# Side-chain changes in a minibinder against antibiotic biosynthesis monooxygenase

The target is a bacterial antibiotic biosynthesis monooxygenase.

Target sequence: MFLRIWTYGVLPDALNRFVAAYGPDGEWARLFARADGFLGTELFRDAGGGTRFVTVDRWRDEADWTAFLARWAQDYRTLDGRLAPLTGGQALLFEGASPGR

Starting binder sequence: SKEEVRKEAAKVVLELLKEKKPKVDDEESFNKALGEAIYQVKKFYRERGLKIGELDAIYRAKEVLEQYVKEN

A model of the two together, with the target as the first chain:
Amino acid sequence: MFLRIWTYGVLPDALNRFVAAYGPDGEWARLFARADGFLGTELFRDAGGGTRFVTVDRWRDEADWTAFLARWAQDYRTLDGRLAPLTGGQALLFEGASPGR
Amino acid sequence: SKEEVRKEAAKVVLELLKEKKPKVDDEESFNKALGEAIYQVKKFYRERGLKIGELDAIYRAKEVLEQYVKEN
């Protein structure tokens, strides 16, 4: 299994749109699901109830993630650009594979 | 020294492509080789504690793969 974990600072008036787009059935999940090896995404809100969120994306392995990028680069770029205004910032917190695999 | 890192990454990944000699003669084989090249670019940066964004990794890998195609 290969994980990618992002953190986001979401603009207060964009909370509903962000949750819809970044949730397990949102636009990101639908795009990633075009690729073999996408296992799903989960969305988490900071326990303090603020505007910070984390996504956890699961892939069968890193090769399936990079094959997705090769095949759907344009769609990835387009969606990222359209949704970026919902956040004041984002960062990759972690990407890594299961040990022993 | 971002430019120096980019040049070194391109050199390393090009040499790996020359060793593996992937097929690049149709759209499916090209995309498969591109996915491998993206993986190798990301690996190069990761091993050196450096960051690269996904769009940059795609563009760098595409440039290297296109160079490989011209030379082989």
């Amino acid at each position: 299994m290969f994980l990618r974990i992002w953190t986001y600072g979401v603009l207060p008036d964009a909370l509903n749109r962000f949750v819809a787009a970044y949730g397990p059935d949102g636009e990101w999940a639908r795009l990633f699901a075009r690729a073999d090896g996408f296992l799903g995404t989960e969305l988490f809100r900071d326990a303090g109830g603020g505007t910070r969120f984390v996504t956890v994306d699961r892939w069968r392995d890193e090769a399936d993630w990079t094959a997705f990028l090769a095949r759907w680069a344009q769609d990835y770029r387009t969606l990222d650009g359209r949704l970026a205004p919902l956040t004041g910032g984002q960062a990759l917190l972690f990407e890594g594979a299961s040990p022993g695999r | 020294s971002k430019e120096e890192v980019r040049k070194e990454a391109a050199k390393v990944v090009l040499e790996l492509l020359k060793e593996k000699k992937p097929k690049v003669d149709d759209e499916e084989s090209f995309n498969k080789a591109l996915g491998e090249a993206i993986y190798q670019v990301k690996k190069f940066y990761r091993e050196r504690g450096l960051k690269i964004g996904e769009l940059d990794a795609i563009y760098r890998a595409k440039e290297v793969l296109e160079q490989y195609v011209k030379e082989n």

All structures and outcomes here are computed predictions, plausible but not checked by experiment.

## I38L

Changing binder I38 to leucine is predicted to be very harmful, so the starting sequence remains the template, the best design so far. I38, on helix 2, packs against target T66, L69 and A70. With leucine, the binder cannot be placed reliably on the target. The two side chains are the same size, which suggests that the position of the branch matters.

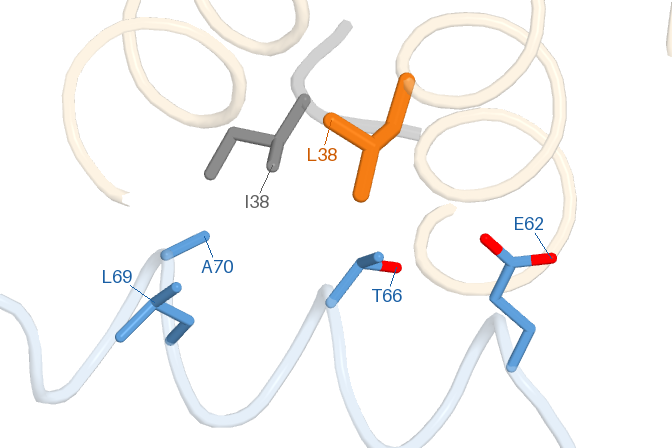
I38L beside target E62, T66, L69 and A70, with the old side chain in gray, the new one in orange and target residues in blue. The close-ups each come from a single predicted structure, whose polar contacts are dashed; the discussion ignores those that don't recur across predictions.

## R46K

The R46K design scores far below the template. Binder R46, further along helix 2, forms salt bridges with target E62 and E95, whereas the lysine version has no dependable docked structure. Lysine keeps the charge, so arginine's reach and broad hydrogen-bonding end are probably what is missed.

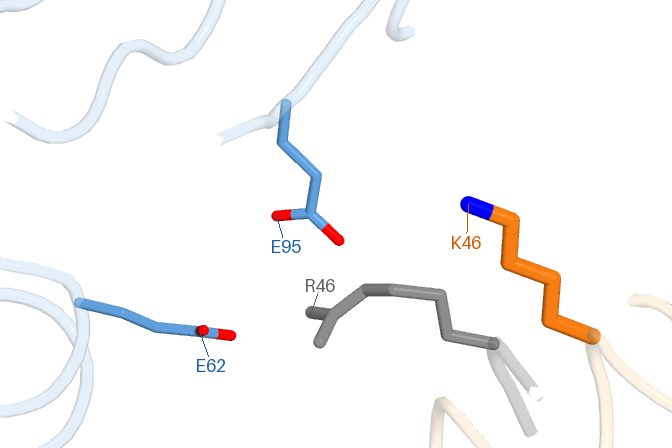
R46K with target E62 and E95.

## E54Q

Glutamine in place of binder E54 is expected to hurt badly. From helix 3, E54 lies against target R4, W65, L69 and Y76 and forms a salt bridge with R4, although it also sits near the like charge of target E95. The amide leaves the binding mode uncertain. Losing the attraction to R4 may outweigh any relief from repulsion.

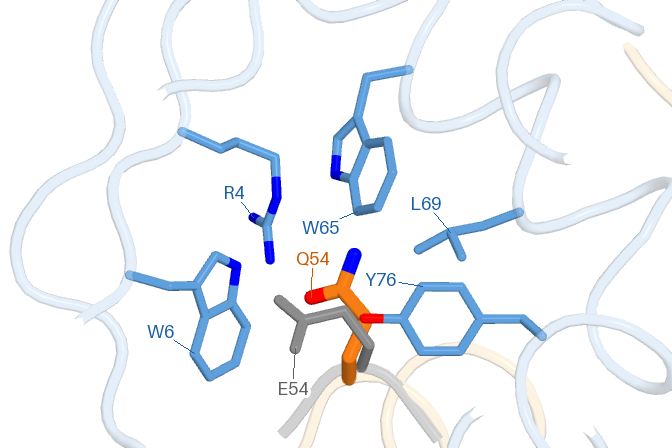
E54Q among target R4, W6, W65, L69 and Y76.

## E54D

E54D is predicted to be very helpful, and this design becomes the template. Aspartate keeps the salt bridge to target R4 and stays near target E95, but gives up the glutamate's packing. Elsewhere, binder N31 now meets target R71. A shorter acid may let the helices settle more comfortably, though the contacts alone do not explain so large a gain.

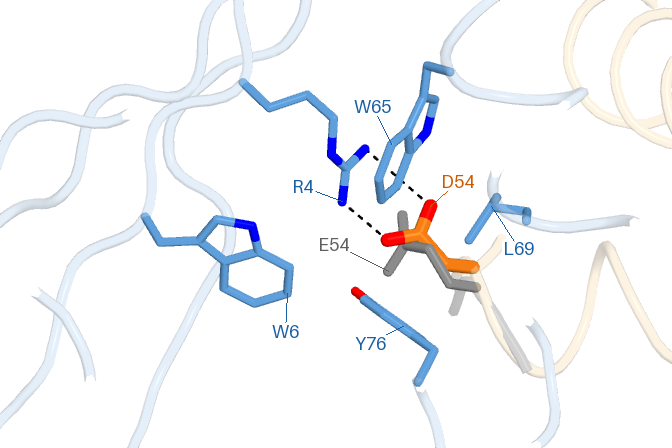
E54D among target R4, W6, W65, L69 and Y76.

## Y39H

With Y39H, the design scores below the template. Binder Y39 rests on target E62 and T66, and histidine touches the same residues, so the contacts give no clear reason. The larger tyrosine ring may simply cover this patch better.

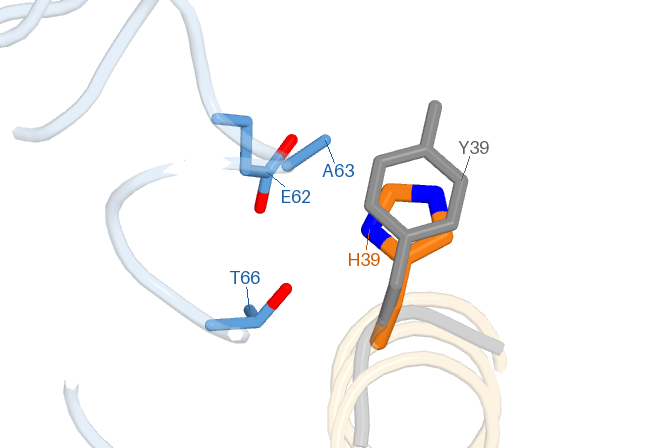
Y39H next to target E62, A63 and T66.

## R46K in the D54 background

Made on the template carrying D54, R46K is again predicted to be very harmful. Here binder R46 pairs with target E62 alone, and lysine still yields no trustworthy model of the complex. The preference for arginine holds with either acid at binder position 54.

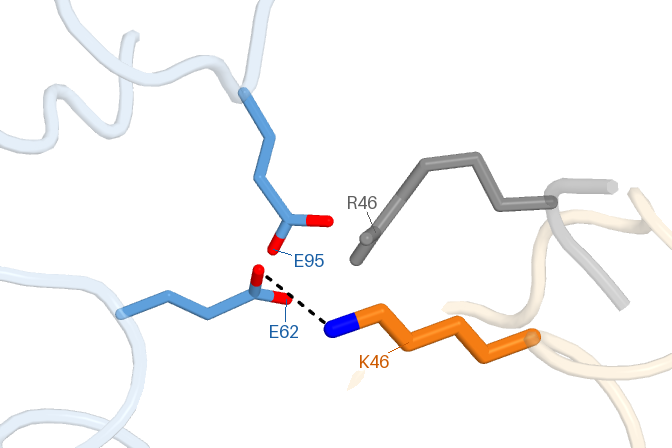
R46K near target E62 and E95.

## K42V

Replacing binder K42 with valine puts the design far below the template. The lysine forms a salt bridge with target E95, despite lying close to the positive target R4. Valine only grazes target E62. Binder D54 gains contact with target Y76 and is no longer close to E95, but this apparently cannot make up for the lost bridge.

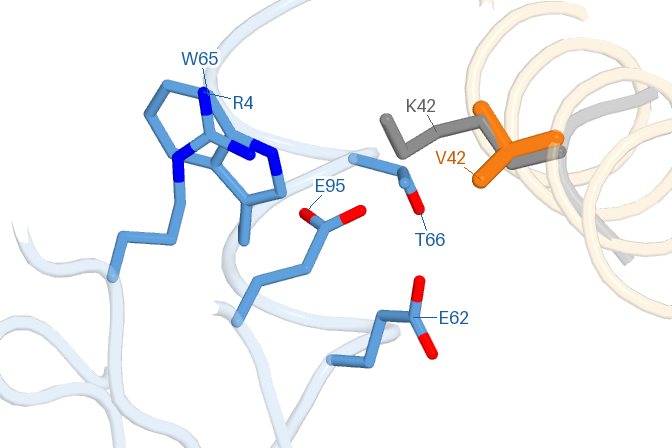
K42V with target R4, E62, W65, T66 and E95.

## G35V

G35V is expected to hurt a great deal. The backbone of binder G35 hydrogen-bonds to target T66, and valine trades that bond for packing against target T66 and A67. Binder D54 picks up target L69, but binder N31, I38 and Y39 lose target R71, L69 and T66, respectively. The added side chain seems to wedge the helices apart.

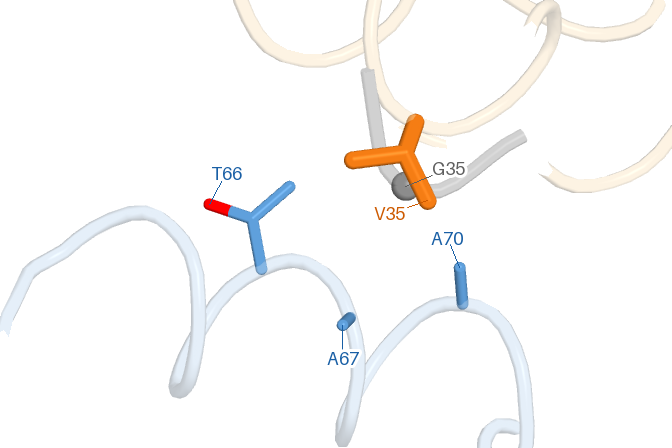
G35V facing target T66, A67 and A70.

## G35W

Tryptophan at binder position 35 also scores far below the template. Where glycine brings the backbone within hydrogen-bonding distance of target T66, this design finds no convincing placement. There is probably no room for an indole at such a close approach.

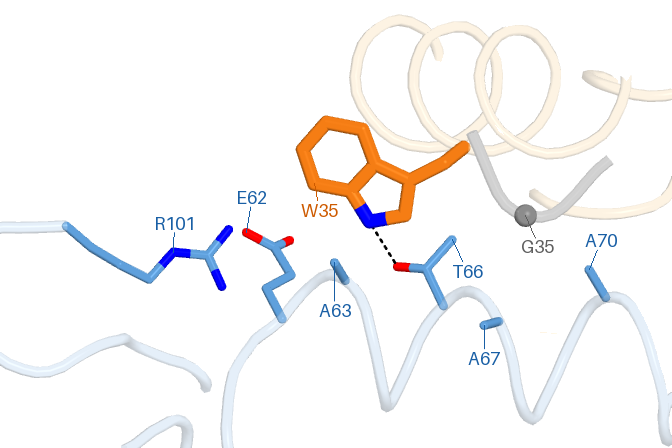
G35W with target E62, A63, T66, A67, A70 and R101.

## R46N

The change R46N is predicted to be very harmful. It removes the binder arginine that pairs with target E62, and the arrangement of the complex becomes uncertain. Asparagine is short and neutral, so together with lysine it suggests that this position needs both charge and reach.

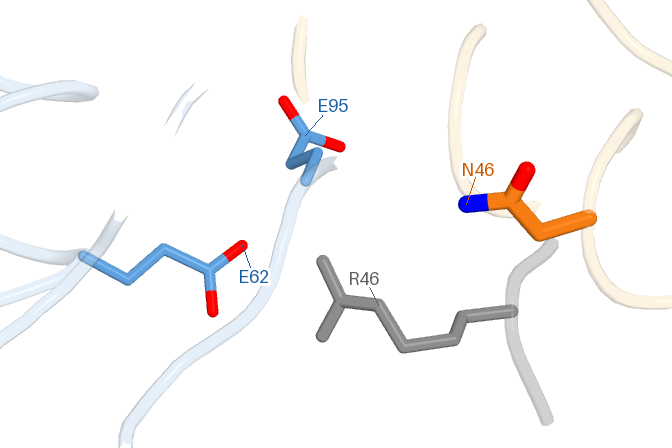
R46N beside target E62 and E95.

## D54W

The D54W design falls far below the template. Binder D54 supplies the salt bridge to target R4, and with tryptophan no reliable docking emerges. Target W65 and L69 offer hydrophobic surface nearby, but a large neutral ring presumably crowds the site while depriving R4 of its partner.

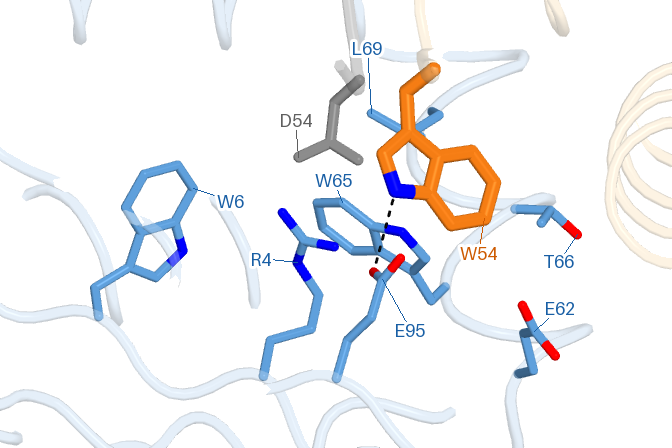
D54W among target R4, W6, E62, W65, T66, L69 and E95.

## E27W

E27W is expected to hurt. Binder E27 has no consistent contact with the target. Tryptophan just brushes target R71, while binder N31 loses its packing against that residue. The ring appears to disturb the edge of the interface and offer little in return.

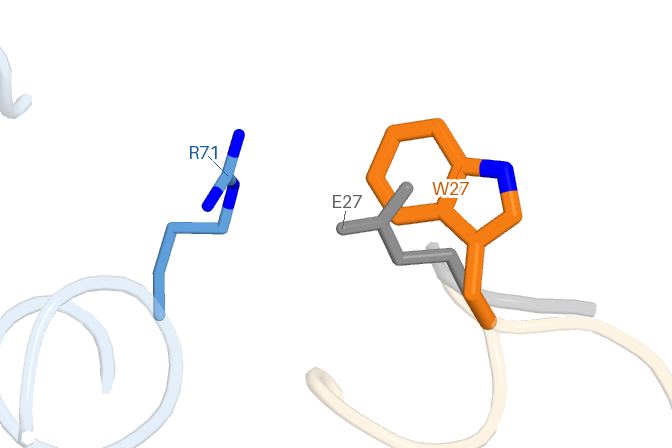
E27W near target R71.

## K42R

K42R scores above the template and is carried forward with D54. Arginine keeps the lysine's salt bridge to target E95 and adds one to target E62, while still lying near target R4. Binder Y39 gains contact with target A63, and binder D54 packs against target Y76 and is no longer close to E95. The likely advantage is that a guanidinium group can span both target glutamates.

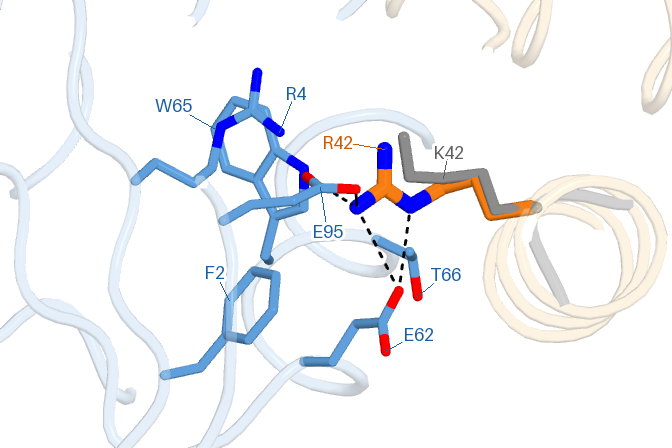
K42R with target F2, R4, E62, W65, T66 and E95.

## D54N

Asparagine in place of binder D54 is predicted to be harmful. In this template, aspartate forms a salt bridge with target R4 and both packs against and hydrogen-bonds to target Y76. Asparagine preserves the Y76 contacts and adds packing against target W65, but holds R4 by a hydrogen bond only. Since the shape hardly changes, the missing charge is the probable cause.

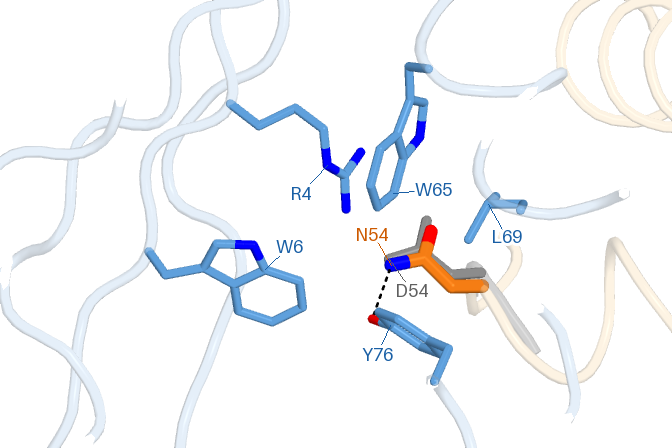
D54N among target R4, W6, W65, L69 and Y76.

## G35K

With G35K, the design scores far below the template. Lysine lies across target A63, T66 and A67, but the backbone hydrogen bond to T66 disappears, as does the contact of binder Y39 with A63. Even a flexible side chain seems too much here, in line with valine and tryptophan.

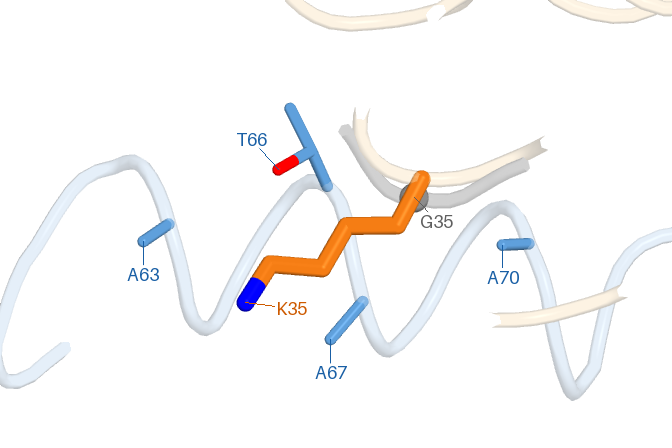
G35K facing target A63, T66, A67 and A70.

## I58Y

I58Y is expected to help, and it joins the template. Binder I58, on helix 3, packs against target L69 and A73, and tyrosine extends that coverage to target A70. Binder D54 now also rests against target W65 and L69, and binder Y59 hydrogen-bonds to target R77, although binder Y39 loses target A63. The ring plausibly suits the flat surface left by the alanines and helps seat helix 3.

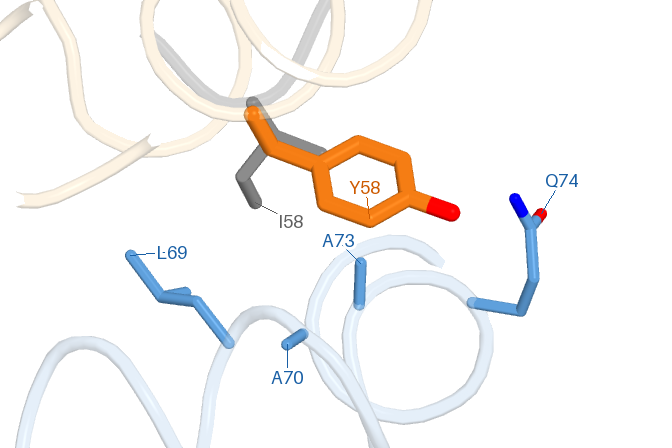
I58Y against target L69, A70, A73 and Q74.

## E54D/K42R/I58Y

The best design overall carries E54D/K42R/I58Y. It scores far above the starting binder, and its interface is predicted with confidence.

Final binder sequence: SKEEVRKEAAKVVLELLKEKKPKVDDEESFNKALGEAIYQVRKFYRERGLKIGDLDAYYRAKEVLEQYVKEN

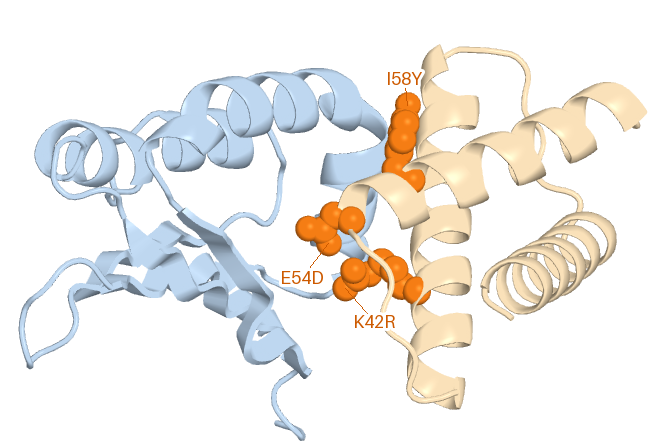
The whole complex, with the target in pale blue, the binder in pale orange and the E54D/K42R/I58Y side chains as orange spheres.

## What this target wants from a binder

The predictions favor a binder that lays helices 2 and 3 closely against the helical stretch from target E62 to R77. At the center, they favor glycine at binder position 35, whose backbone hydrogen-bonds to target T66, and isoleucine at 38, against target T66, L69 and A70. Tyrosine is preferred at binder position 39, over target E62 and T66, and at 58, over target L69, A70 and A73.

The charged patch calls for matching both charge and length. Arginine is favored at binder positions 42 and 46, with both pairing with target E62 and R42 also reaching target E95. Binder position 54 does best with a short acid facing target R4. Binder E28, N31, L34, L55 and Y59 complete the modelled interface, but they are not varied, so their preferences remain open.

The predictions argue against adding a side chain at binder position 35, shortening the basic residues at 42 or 46, neutralizing or enlarging the acid at 54, and placing tryptophan at 27. They also disfavor some seemingly conservative swaps: leucine at 38, histidine at 39 and lysine at 46.